# Designing a minibinder against Salinivibrio MutT

The target is the DNA mismatch repair protein MutT from Salinivibrio.

Target sequence: MEIIAKYTDERVLPLQNKSVIKRDAARAIALDGDEILLMYTARYDDYSLPGGGMDAGETPEQAMIRELREETGARQIRDITPFGCFEEYRPWYRDGADVMHMLSYCFYCRVDRDLGTPTFEHYEFNNGMRPVWVSLNHAIAHNKAVMANSAKAGQSLIRETMLLEMIASQRLEQRHATA

Starting binder sequence: MDEEIKKLYEEFAEIYKKNPDADDEKFIKKWVKEKAKKYPNIPKSEVRFAVRMALYFVGGGYR

In silico complex, binder last:
Amino acid sequence: MEIIAKYTDERVLPLQNKSVIKRDAARAIALDGDEILLMYTARYDDYSLPGGGMDAGETPEQAMIRELREETGARQIRDITPFGCFEEYRPWYRDGADVMHMLSYCFYCRVDRDLGTPTFEHYEFNNGMRPVWVSLNHAIAHNKAVMANSAKAGQSLIRETMLLEMIASQRLEQRHATA
Amino acid sequence: MDEEIKKLYEEFAEIYKKNPDADDEKFIKKWVKEKAKKYPNIPKSEVRFAVRMALYFVGGGYR
Repeated sequence: MEIIAKYTDERVLPLQNKSVIKRDAARAIALDGDEILLMYTARYDDYSLPGGGMDAGETPEQAMIRELREETGARQIRDITPFGCFEEYRPWYRDGADVMHMLSYCFYCRVDRDLGTPTFEHYEFNNGMRPVWVSLNHAIAHNKAVMANSAKAGQSLIRETMLLEMIASQRLEQRHATA
Repeated sequence: MDEEIKKLYEEFAEIYKKNPDADDEKFIKKWVKEKAKKYPNIPKSEVRFAVRMALYFVGGGYR
């Protein structure tokens, strides 16, 4: 899967003589008209793509399917195609590492709009996470406002908002190409 | 400065572990203001960053 975007937190530079931990993740992009399936997290008032860290032995597609099912209860996951990979370097204060290097493998897919029951981990429940169908443009504007105004804006929010903007840009280009 | 930021992270992380409601916007803003005053060489933006790291690691979900 091709790297289509990068984010490097300037606090990690220069990388020389820093310990780096590698984490890979997979994320789902499920569209229905102008809406997208996202996770709303009440504690931080933000939107994120369904997804998370890959388990040992998983392919990125397998991890995406597992996380999508777990977080949203999505049914009939189908028509899976690659979107691209998001690469990031961020400060890390755990696991004996100074820097986290993450590749997020993102896939388009289709799911039934009527969702099943999510299987939440403790942190998801405690943070008030729930799946929602939401306007793509609304989610982008909302996340930008949170980044600008909230003292507790999430560390991952810049990645999530960059990804949503890229999805919106690709959809606009496709509409112009078919118009 | 990196070690001072990590110390602020550890301090807020301990508060948040003990008090799940410490992620209140007013509480965070007050805490950041107090720490920026105590450590005048650290910009407020870096104190806020330390808080956000604490929220991230204590709250879980390295997503």

Every structure and binding effect described here is a computational prediction, not a measurement.

## 1. Asp2→Arg, Met53→Ile, Arg63→His

Consider Asp2→Arg, Met53→Ile and Arg63→His in the binder. Do they raise, lower or preserve predicted binding? They lower it sharply, and the starting design remains the current lead.

The binder's Met53 rests against target Pro91, Tyr93 and Gln155, while its Arg63 forms a salt bridge with target Glu71 amid a web of hydrogen bonds. The variant finds no reliable placement. Shorter side chains may fail to reach these partners, but the effects cannot be separated.

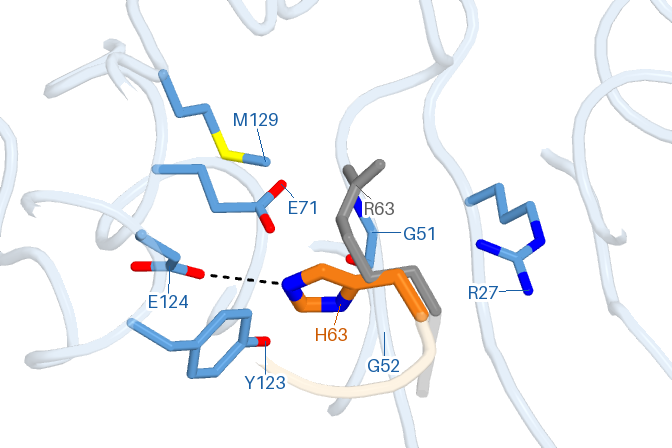
Arg63→His near target Arg27, Glu71 and Tyr123, with the old side chain gray, the new one orange and target residues blue. Dashes in these pictures mark polar contacts in a single prediction; the text counts only contacts that most of the models share.

## 2. Glu25→Tyr, Phe49→Leu, Arg63→Met

Do Glu25→Tyr, Phe49→Leu and Arg63→Met reduce the binder's predicted affinity? Yes, greatly.

In the current lead, Glu25 hydrogen-bonds to target Ser150 and the Ala151 backbone, and Phe49 lies against target Arg11 and Pro91. No dependable complex emerges for the variant, perhaps because it gives up two charged, hydrogen-bonding groups along with the Phe49 ring.

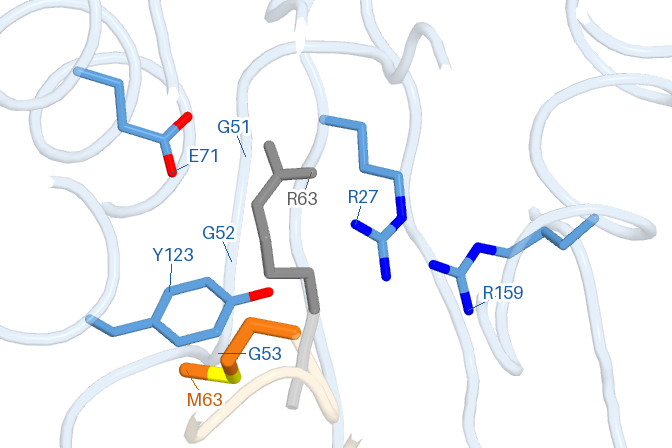
Arg63→Met near target Arg27, Glu71 and Arg159.

## 3. Arg52→Pro, Met53→Leu, Gly60→Trp

How would you summarise the consequence of Arg52→Pro, Met53→Leu and Gly60→Trp? Predicted binding is much reduced.

The binder's Arg52 hydrogen-bonds to the backbone of target Ser150 and Ala151. Proline cannot do this and tends to break helices, so it may distort the binder's third helix. That could explain the lack of a settled binding mode, though the other substitutions may contribute.

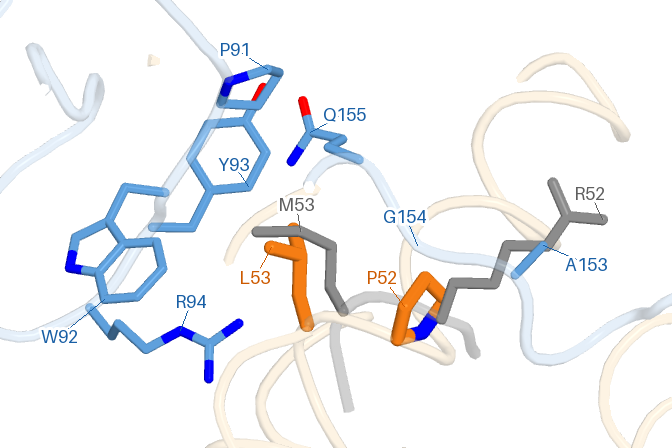
Arg52→Pro and Met53→Leu near target Pro91, Tyr93 and Gln155.

## 4. Asp2→Glu, Lys6→His, Lys29→Arg

How would you characterise the outcome of Asp2→Glu, Lys6→His and Lys29→Arg? Predicted binding improves, and this variant becomes the current lead.

The binder's Arg29 keeps lysine's contact with target Ala151 and adds a hydrogen bond to the backbone of target Asn149. Its His6 still touches target Tyr93 but lacks the salt bridge to target Asp98, and its Glu2 only grazes target Lys18. Arginine's longer reach to the backbone is a plausible source of the gain, though it is not tested alone.

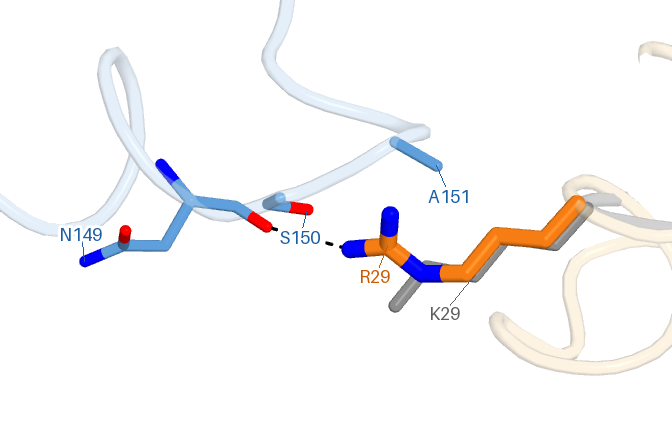
Lys29→Arg beside target Asn149, Ser150 and Ala151.

## 5. Tyr56→Arg, Phe57→Leu, Arg63→Gln

How is predicted binding affected by Tyr56→Arg, Phe57→Leu and Arg63→Gln? Very negatively.

In the current lead, Tyr56 hydrogen-bonds to target Ser156, Phe57 nestles against target Trp92, Tyr93 and Arg94, and Arg63 pairs with target Glu71. The variant cannot be placed with confidence. Removing two neighbouring rings and a salt bridge together probably strips away too much support.

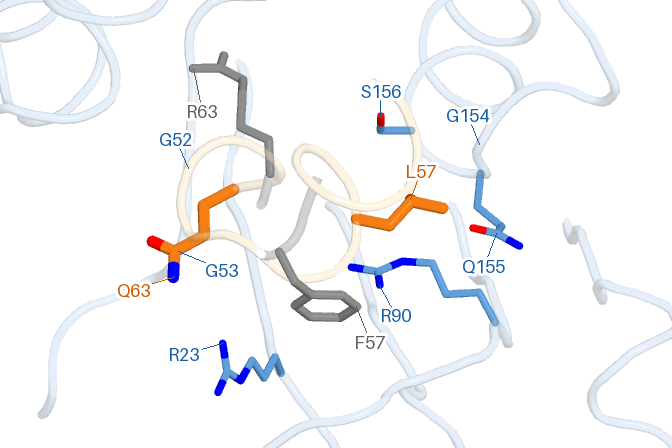
Arg63→Gln and Phe57→Leu with target Arg23, Arg90 and Gln155.

## 6. Phe49→Tyr, Arg63→Lys

What's the verdict on Phe49→Tyr with Arg63→Lys? Unfavorable: much weaker predicted binding.

The binder's Tyr49 gains a hydrogen bond to the backbone of target Pro91, but its Met53 loses contact with that proline. Its Lys63 makes only a backbone hydrogen bond to target Arg27, without arginine's links to target Glu71, Leu49 and Gly51. Either a disturbed helix face or a loosened tail could be costly in this design.

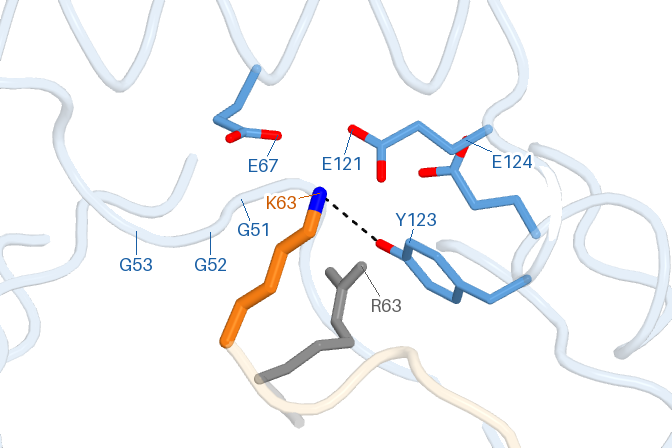
Arg63→Lys near target Gly51, Glu67 and Tyr123.

## 7. Phe57→Tyr, Gly61→Val, Tyr62→Phe

Consider Phe57→Tyr, Gly61→Val and Tyr62→Phe. Do they raise, lower or preserve modelled binding? They lower it.

The binder's Tyr57 keeps the old packing and hydrogen-bonds to the target backbone at Pro91 and Tyr93, but the bond to target Arg94 goes, as does one between binder Tyr16 and target Arg43. The new Phe62 still meets target Trp92, and Val61 only brushes the target. The added hydrogen bonds may not repay the cost of taking a hydroxyl out of water.

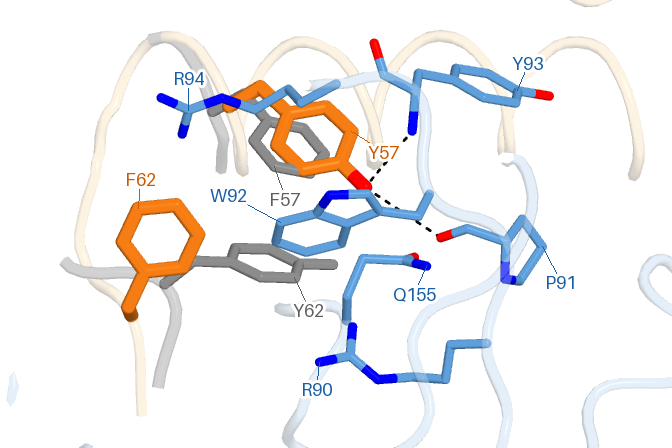
Phe57→Tyr and Tyr62→Phe beside target Pro91, Trp92, Tyr93 and Arg94.

## 8. Ile28→Gln, Glu46→Leu

Do Ile28→Gln and Glu46→Leu reduce computed affinity? Yes, by a wide margin.

The binder loses both Ile28's nonpolar contact with target Ala151 and Glu46's salt bridge to target Arg11. It docks differently, with Leu46 against target Thr119 and Phe120 and its Gln28 lacking a steady partner. Reversing polarity at these two positions may remove features that orient it.

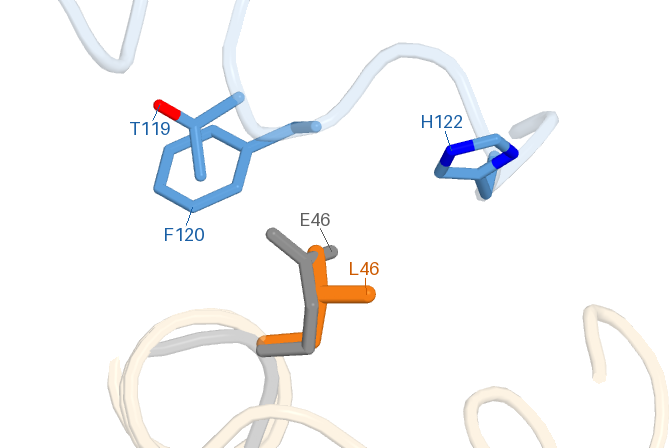
Glu46→Leu near target Thr119, Phe120 and His122, with the earlier binder laid onto the variant's pose.

## 9. Glu46→Ser, Tyr56→Leu, Gly60→Val

What, in short, follows from Glu46→Ser, Tyr56→Leu and Gly60→Val? Greatly reduced predicted binding.

The binder's Ser46 cannot form the salt bridge to target Arg11, and its Leu56 has no hydroxyl to offer target Ser156. Valine may also restrict the binder's tail, where Gly60 skims target Tyr123. With no trustworthy arrangement of the complex, these remain inferences.

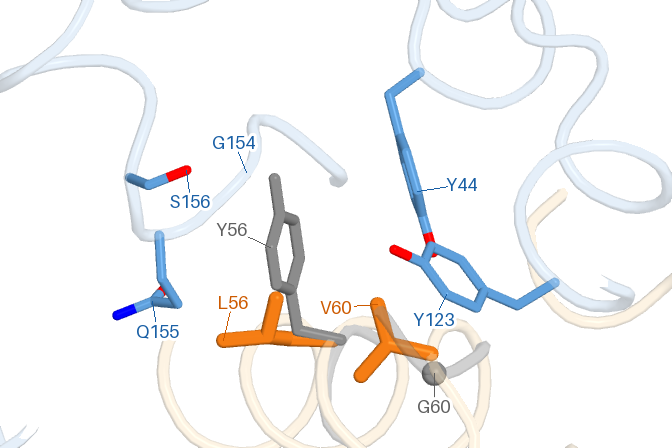
Tyr56→Leu and Gly60→Val near target Tyr123, Gln155 and Ser156, with the variant laid onto the earlier design's pose.

## 10. Glu46→Lys, Met53→Arg, Phe57→Gln

How would you describe the outcome of Glu46→Lys, Met53→Arg and Phe57→Gln? Modelled binding is severely impaired.

In the current lead's orientation, Lys46 would face the like charge of target Arg11. The other substitutions put polar groups where nonpolar ones cover the target's Pro91 to Arg94 loop. Either mismatch could explain why no convincing complex forms.

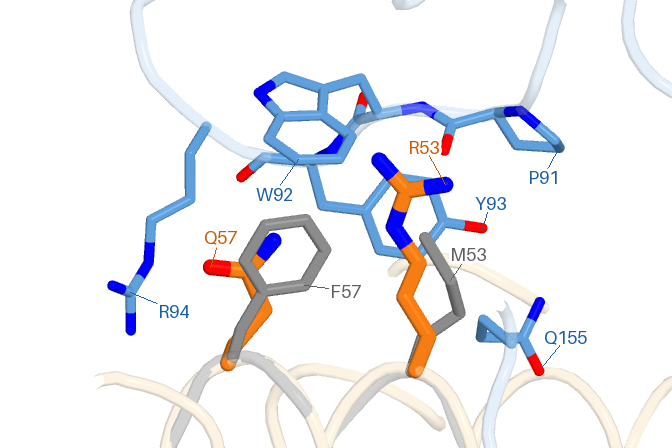
Phe57→Gln and Met53→Arg near target Pro91, Trp92 and Tyr93, with the variant laid onto the earlier design's pose.

## 11. Arg52→Asn, Gly61→Val

How does predicted binding respond to Arg52→Asn with Gly61→Val? It falls steeply.

The binder's Arg52 reaches the backbone of target Ser150 and Ala151 and lies along target Lys152 and Ala153. Asparagine is probably too short to do so, and the binder's placement becomes uncertain. Variant 7 still docks with Val61, so suspicion falls more on position 52.

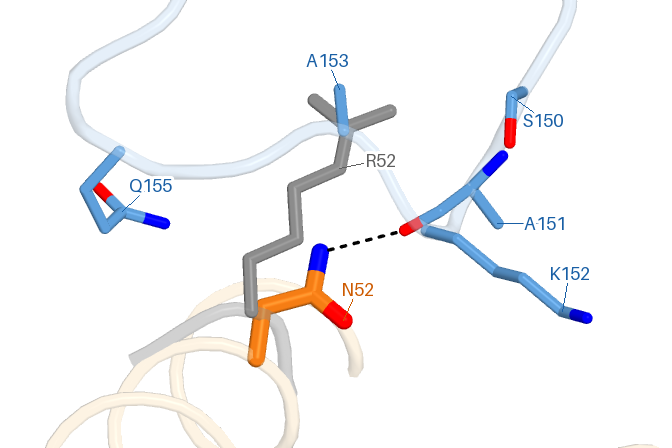
Arg52→Asn beside target Ser150, Ala151 and Lys152.

## 12. His6→Lys, Phe57→Ile, Gly61→Trp

What's the verdict on His6→Lys, Phe57→Ile and Gly61→Trp? Favorable: stronger predicted binding, so all three enter the current lead.

Where the binder's Gly61 hardly meets the target, Trp61 packs against target Tyr44 and hydrogen-bonds to it. Binder Tyr16 and Asp23 also gain bonds to that tyrosine, and target Arg43 trades its bond with binder Tyr16 for a salt bridge with binder Asp21.

The binder's Ile57 keeps the packing on target Trp92, Tyr93 and Arg94, though not the backbone hydrogen bond, and its restored Lys6 stays on target Tyr93. The network around target Tyr44 may explain the gain, but no substitution can take sole credit.

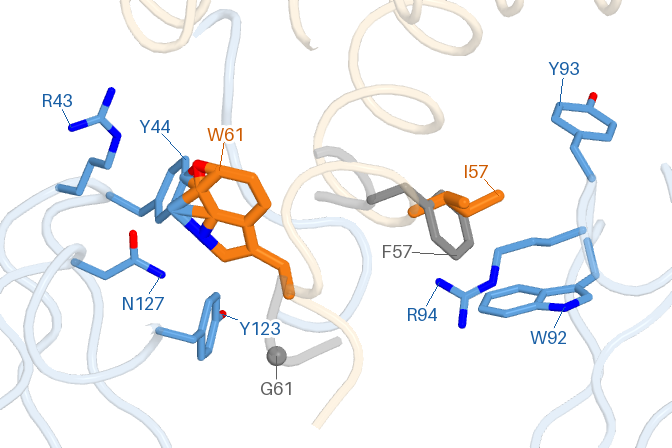
Phe57→Ile and Gly61→Trp with target Tyr44, Trp92, Tyr93 and Arg94.

## 13. Tyr9→Arg, Tyr56→Arg, Gly59→Glu

Consider Tyr9→Arg, Tyr56→Arg and Gly59→Glu. Is binding expected to rise, fall or hold? To fall a long way.

The current lead's Tyr9 leans on target Tyr93, and its Tyr56 fits against target Arg90, Trp92 and Gln155. The variant has no well-defined position on the target. Both rings are gone, and a new positive charge beside target Arg90 is likely unwelcome.

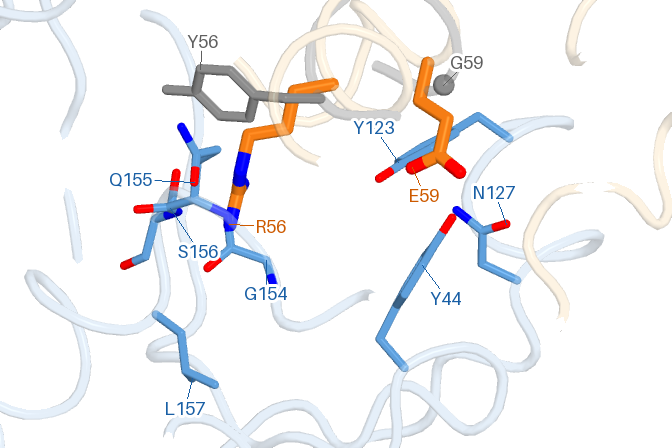
Tyr56→Arg and Gly59→Glu near target Tyr44, Tyr123 and Gln155, with the variant laid onto the earlier design's pose.

## 14. Ser45→Lys, Arg63→Lys

Do Ser45→Lys and Arg63→Lys reduce predicted affinity? No, they raise it, and the variant becomes the current lead.

The substituted residues' contacts do not explain this. Binder position 45 has no steady partner before or after, and Lys63 gives up arginine's network, merely brushing target Arg23, Gly52 and Gly53. Elsewhere, binder Phe49 gains contact with target Asp9, and binder Tyr56 with target Met100.

Arg63→Lys also appears in variant 6, which fares badly. Perhaps the binder's Trp61 now secures the tail, or perhaps Phe49→Tyr is the real burden there.

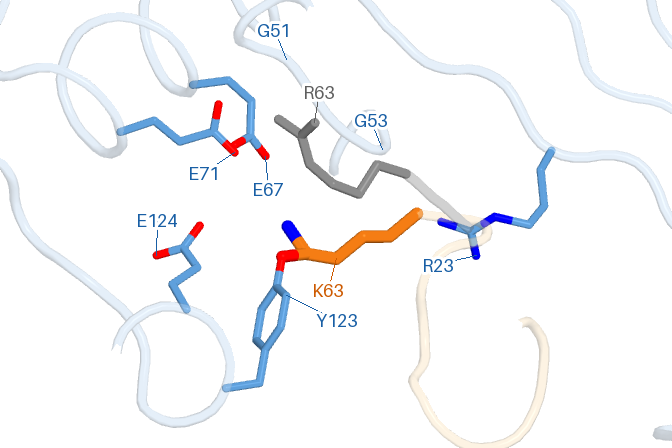
Arg63→Lys near target Arg23, Gly53 and Glu71.

## 15. Leu55→Ile, Tyr62→His

How would you sum up the effect of Leu55→Ile with Tyr62→His? Computed binding is reduced.

The binder's Ile55 touches target Tyr44 instead of Lys152, and that target lysine also loses its contacts with binder Asp23 and Glu25. The binder's His62 stays against target Arg23 and Trp92 but, unlike tyrosine, misses target Arg94. These losses seem to outweigh gains such as a salt bridge from binder Lys63 to target Glu71.

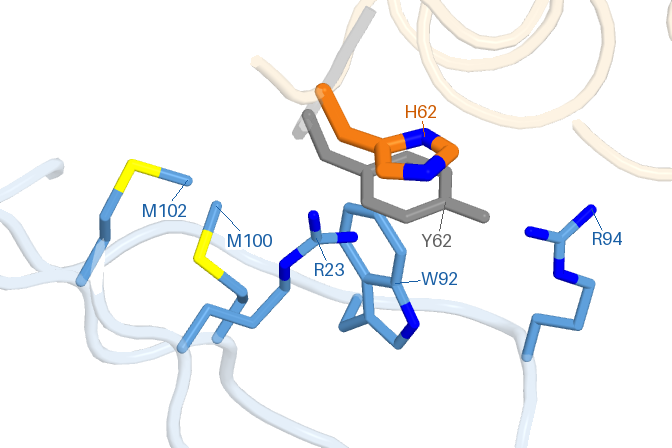
Tyr62→His beside target Arg23, Trp92 and Arg94.

## 16. Phe49→Tyr, Tyr62→Asp

How would you characterise Phe49→Tyr with Tyr62→Asp? Predicted binding is heavily impaired.

The new contacts look attractive: binder Tyr49 hydrogen-bonds to target Asp9, and binder Asp62 forms salt bridges with target Arg23 and Arg94. Yet ring packing on those arginines disappears, and target Lys152 loses its salt bridge to binder Asp23. The polar gains may be worth less than what they replace. Both variants carrying Tyr49 do badly, although neither isolates it.

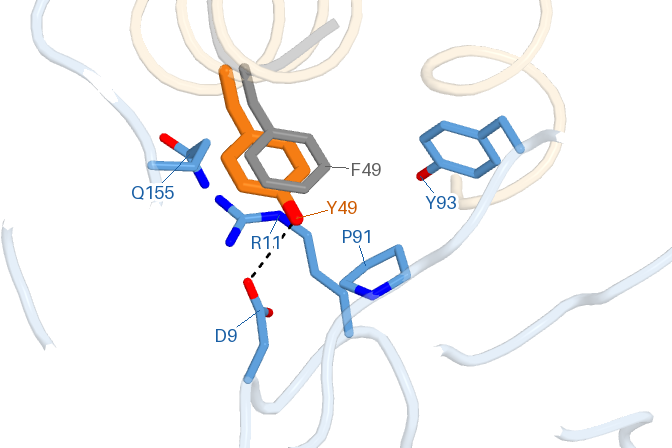
Phe49→Tyr beside target Asp9, Arg11 and Pro91.

## 17. Arg29→Gln, Arg52→Ile, Lys63→Asn

How is modelled binding affected by Arg29→Gln, Arg52→Ile and Lys63→Asn? Negatively, so the current lead stands.

The binder's Gln29 has no lasting contact, and its Ile52 rests on target Lys152 and Gln155 without hydrogen bonding. Both arginines' bonds to the target backbone from Asn149 to Ala151 are therefore lost. New bonds from binder Asn63 to target Arg23 and Arg159 apparently do not compensate.

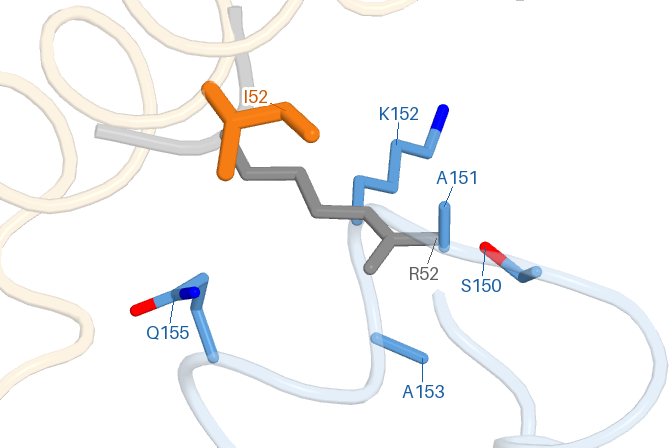
Arg52→Ile beside target Ser150, Ala151, Lys152 and Gln155.

## What the target wants from a binder

The best design is variant 14, predicted to bind far better than the start, with a confidently modelled interface. It carries Asp2→Glu, Lys29→Arg, Ser45→Lys, Phe57→Ile, Gly61→Trp and Arg63→Lys.

Final binder sequence: MEEEIKKLYEEFAEIYKKNPDADDEKFIRKWVKEKAKKYPNIPKKEVRFAVRMALYIVGGWYK

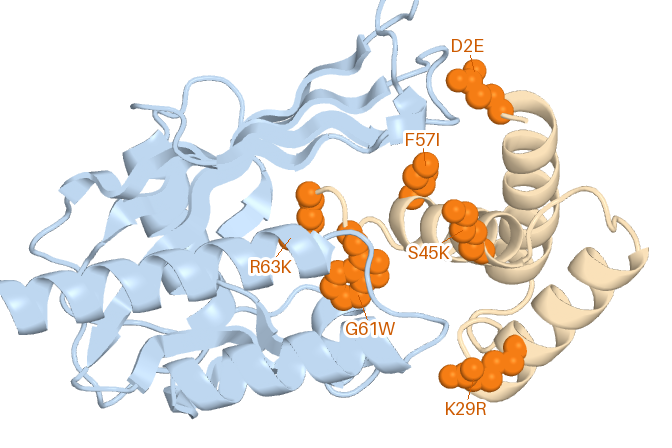
The whole final complex, with the target pale blue, the binder pale orange and side chains that differ from the start as orange spheres.

Because every variant combines substitutions, preferences at single positions are inferred. The predictions favor a nonpolar and aromatic face on the binder's third helix, where Phe49, Met53, Tyr56 and Ile57 cover the target's Arg90 to Arg94 stretch and Gln155. Position 57 need not be aromatic. In the binder's tail they favor large rings, with Trp61 against target Thr41, Tyr44, Asn127 and Met129, and Tyr62 against target Arg23, Trp92 and Arg94. Binder position 63 accepts arginine or, in the final setting, lysine.

Around this core, the predictions favor long hydrogen-bond donors, binder Arg29 and Arg52, for the target backbone from Asn149 to Ala151, with nonpolar binder Ile28 and Leu55 against target Lys152. They also favor acidic partners: binder Asp21 and Asp23 for target Arg43, binder Asp23 again for target Lys152, binder Glu25 for target Ser150, and binder Glu46 for target Arg11.

The designs predicted to bind best avoid charges on the nonpolar face, proline or shorter side chains at binder position 52, added hydroxyls at 49 and 57, and smaller polar replacements for the binder's Tyr62.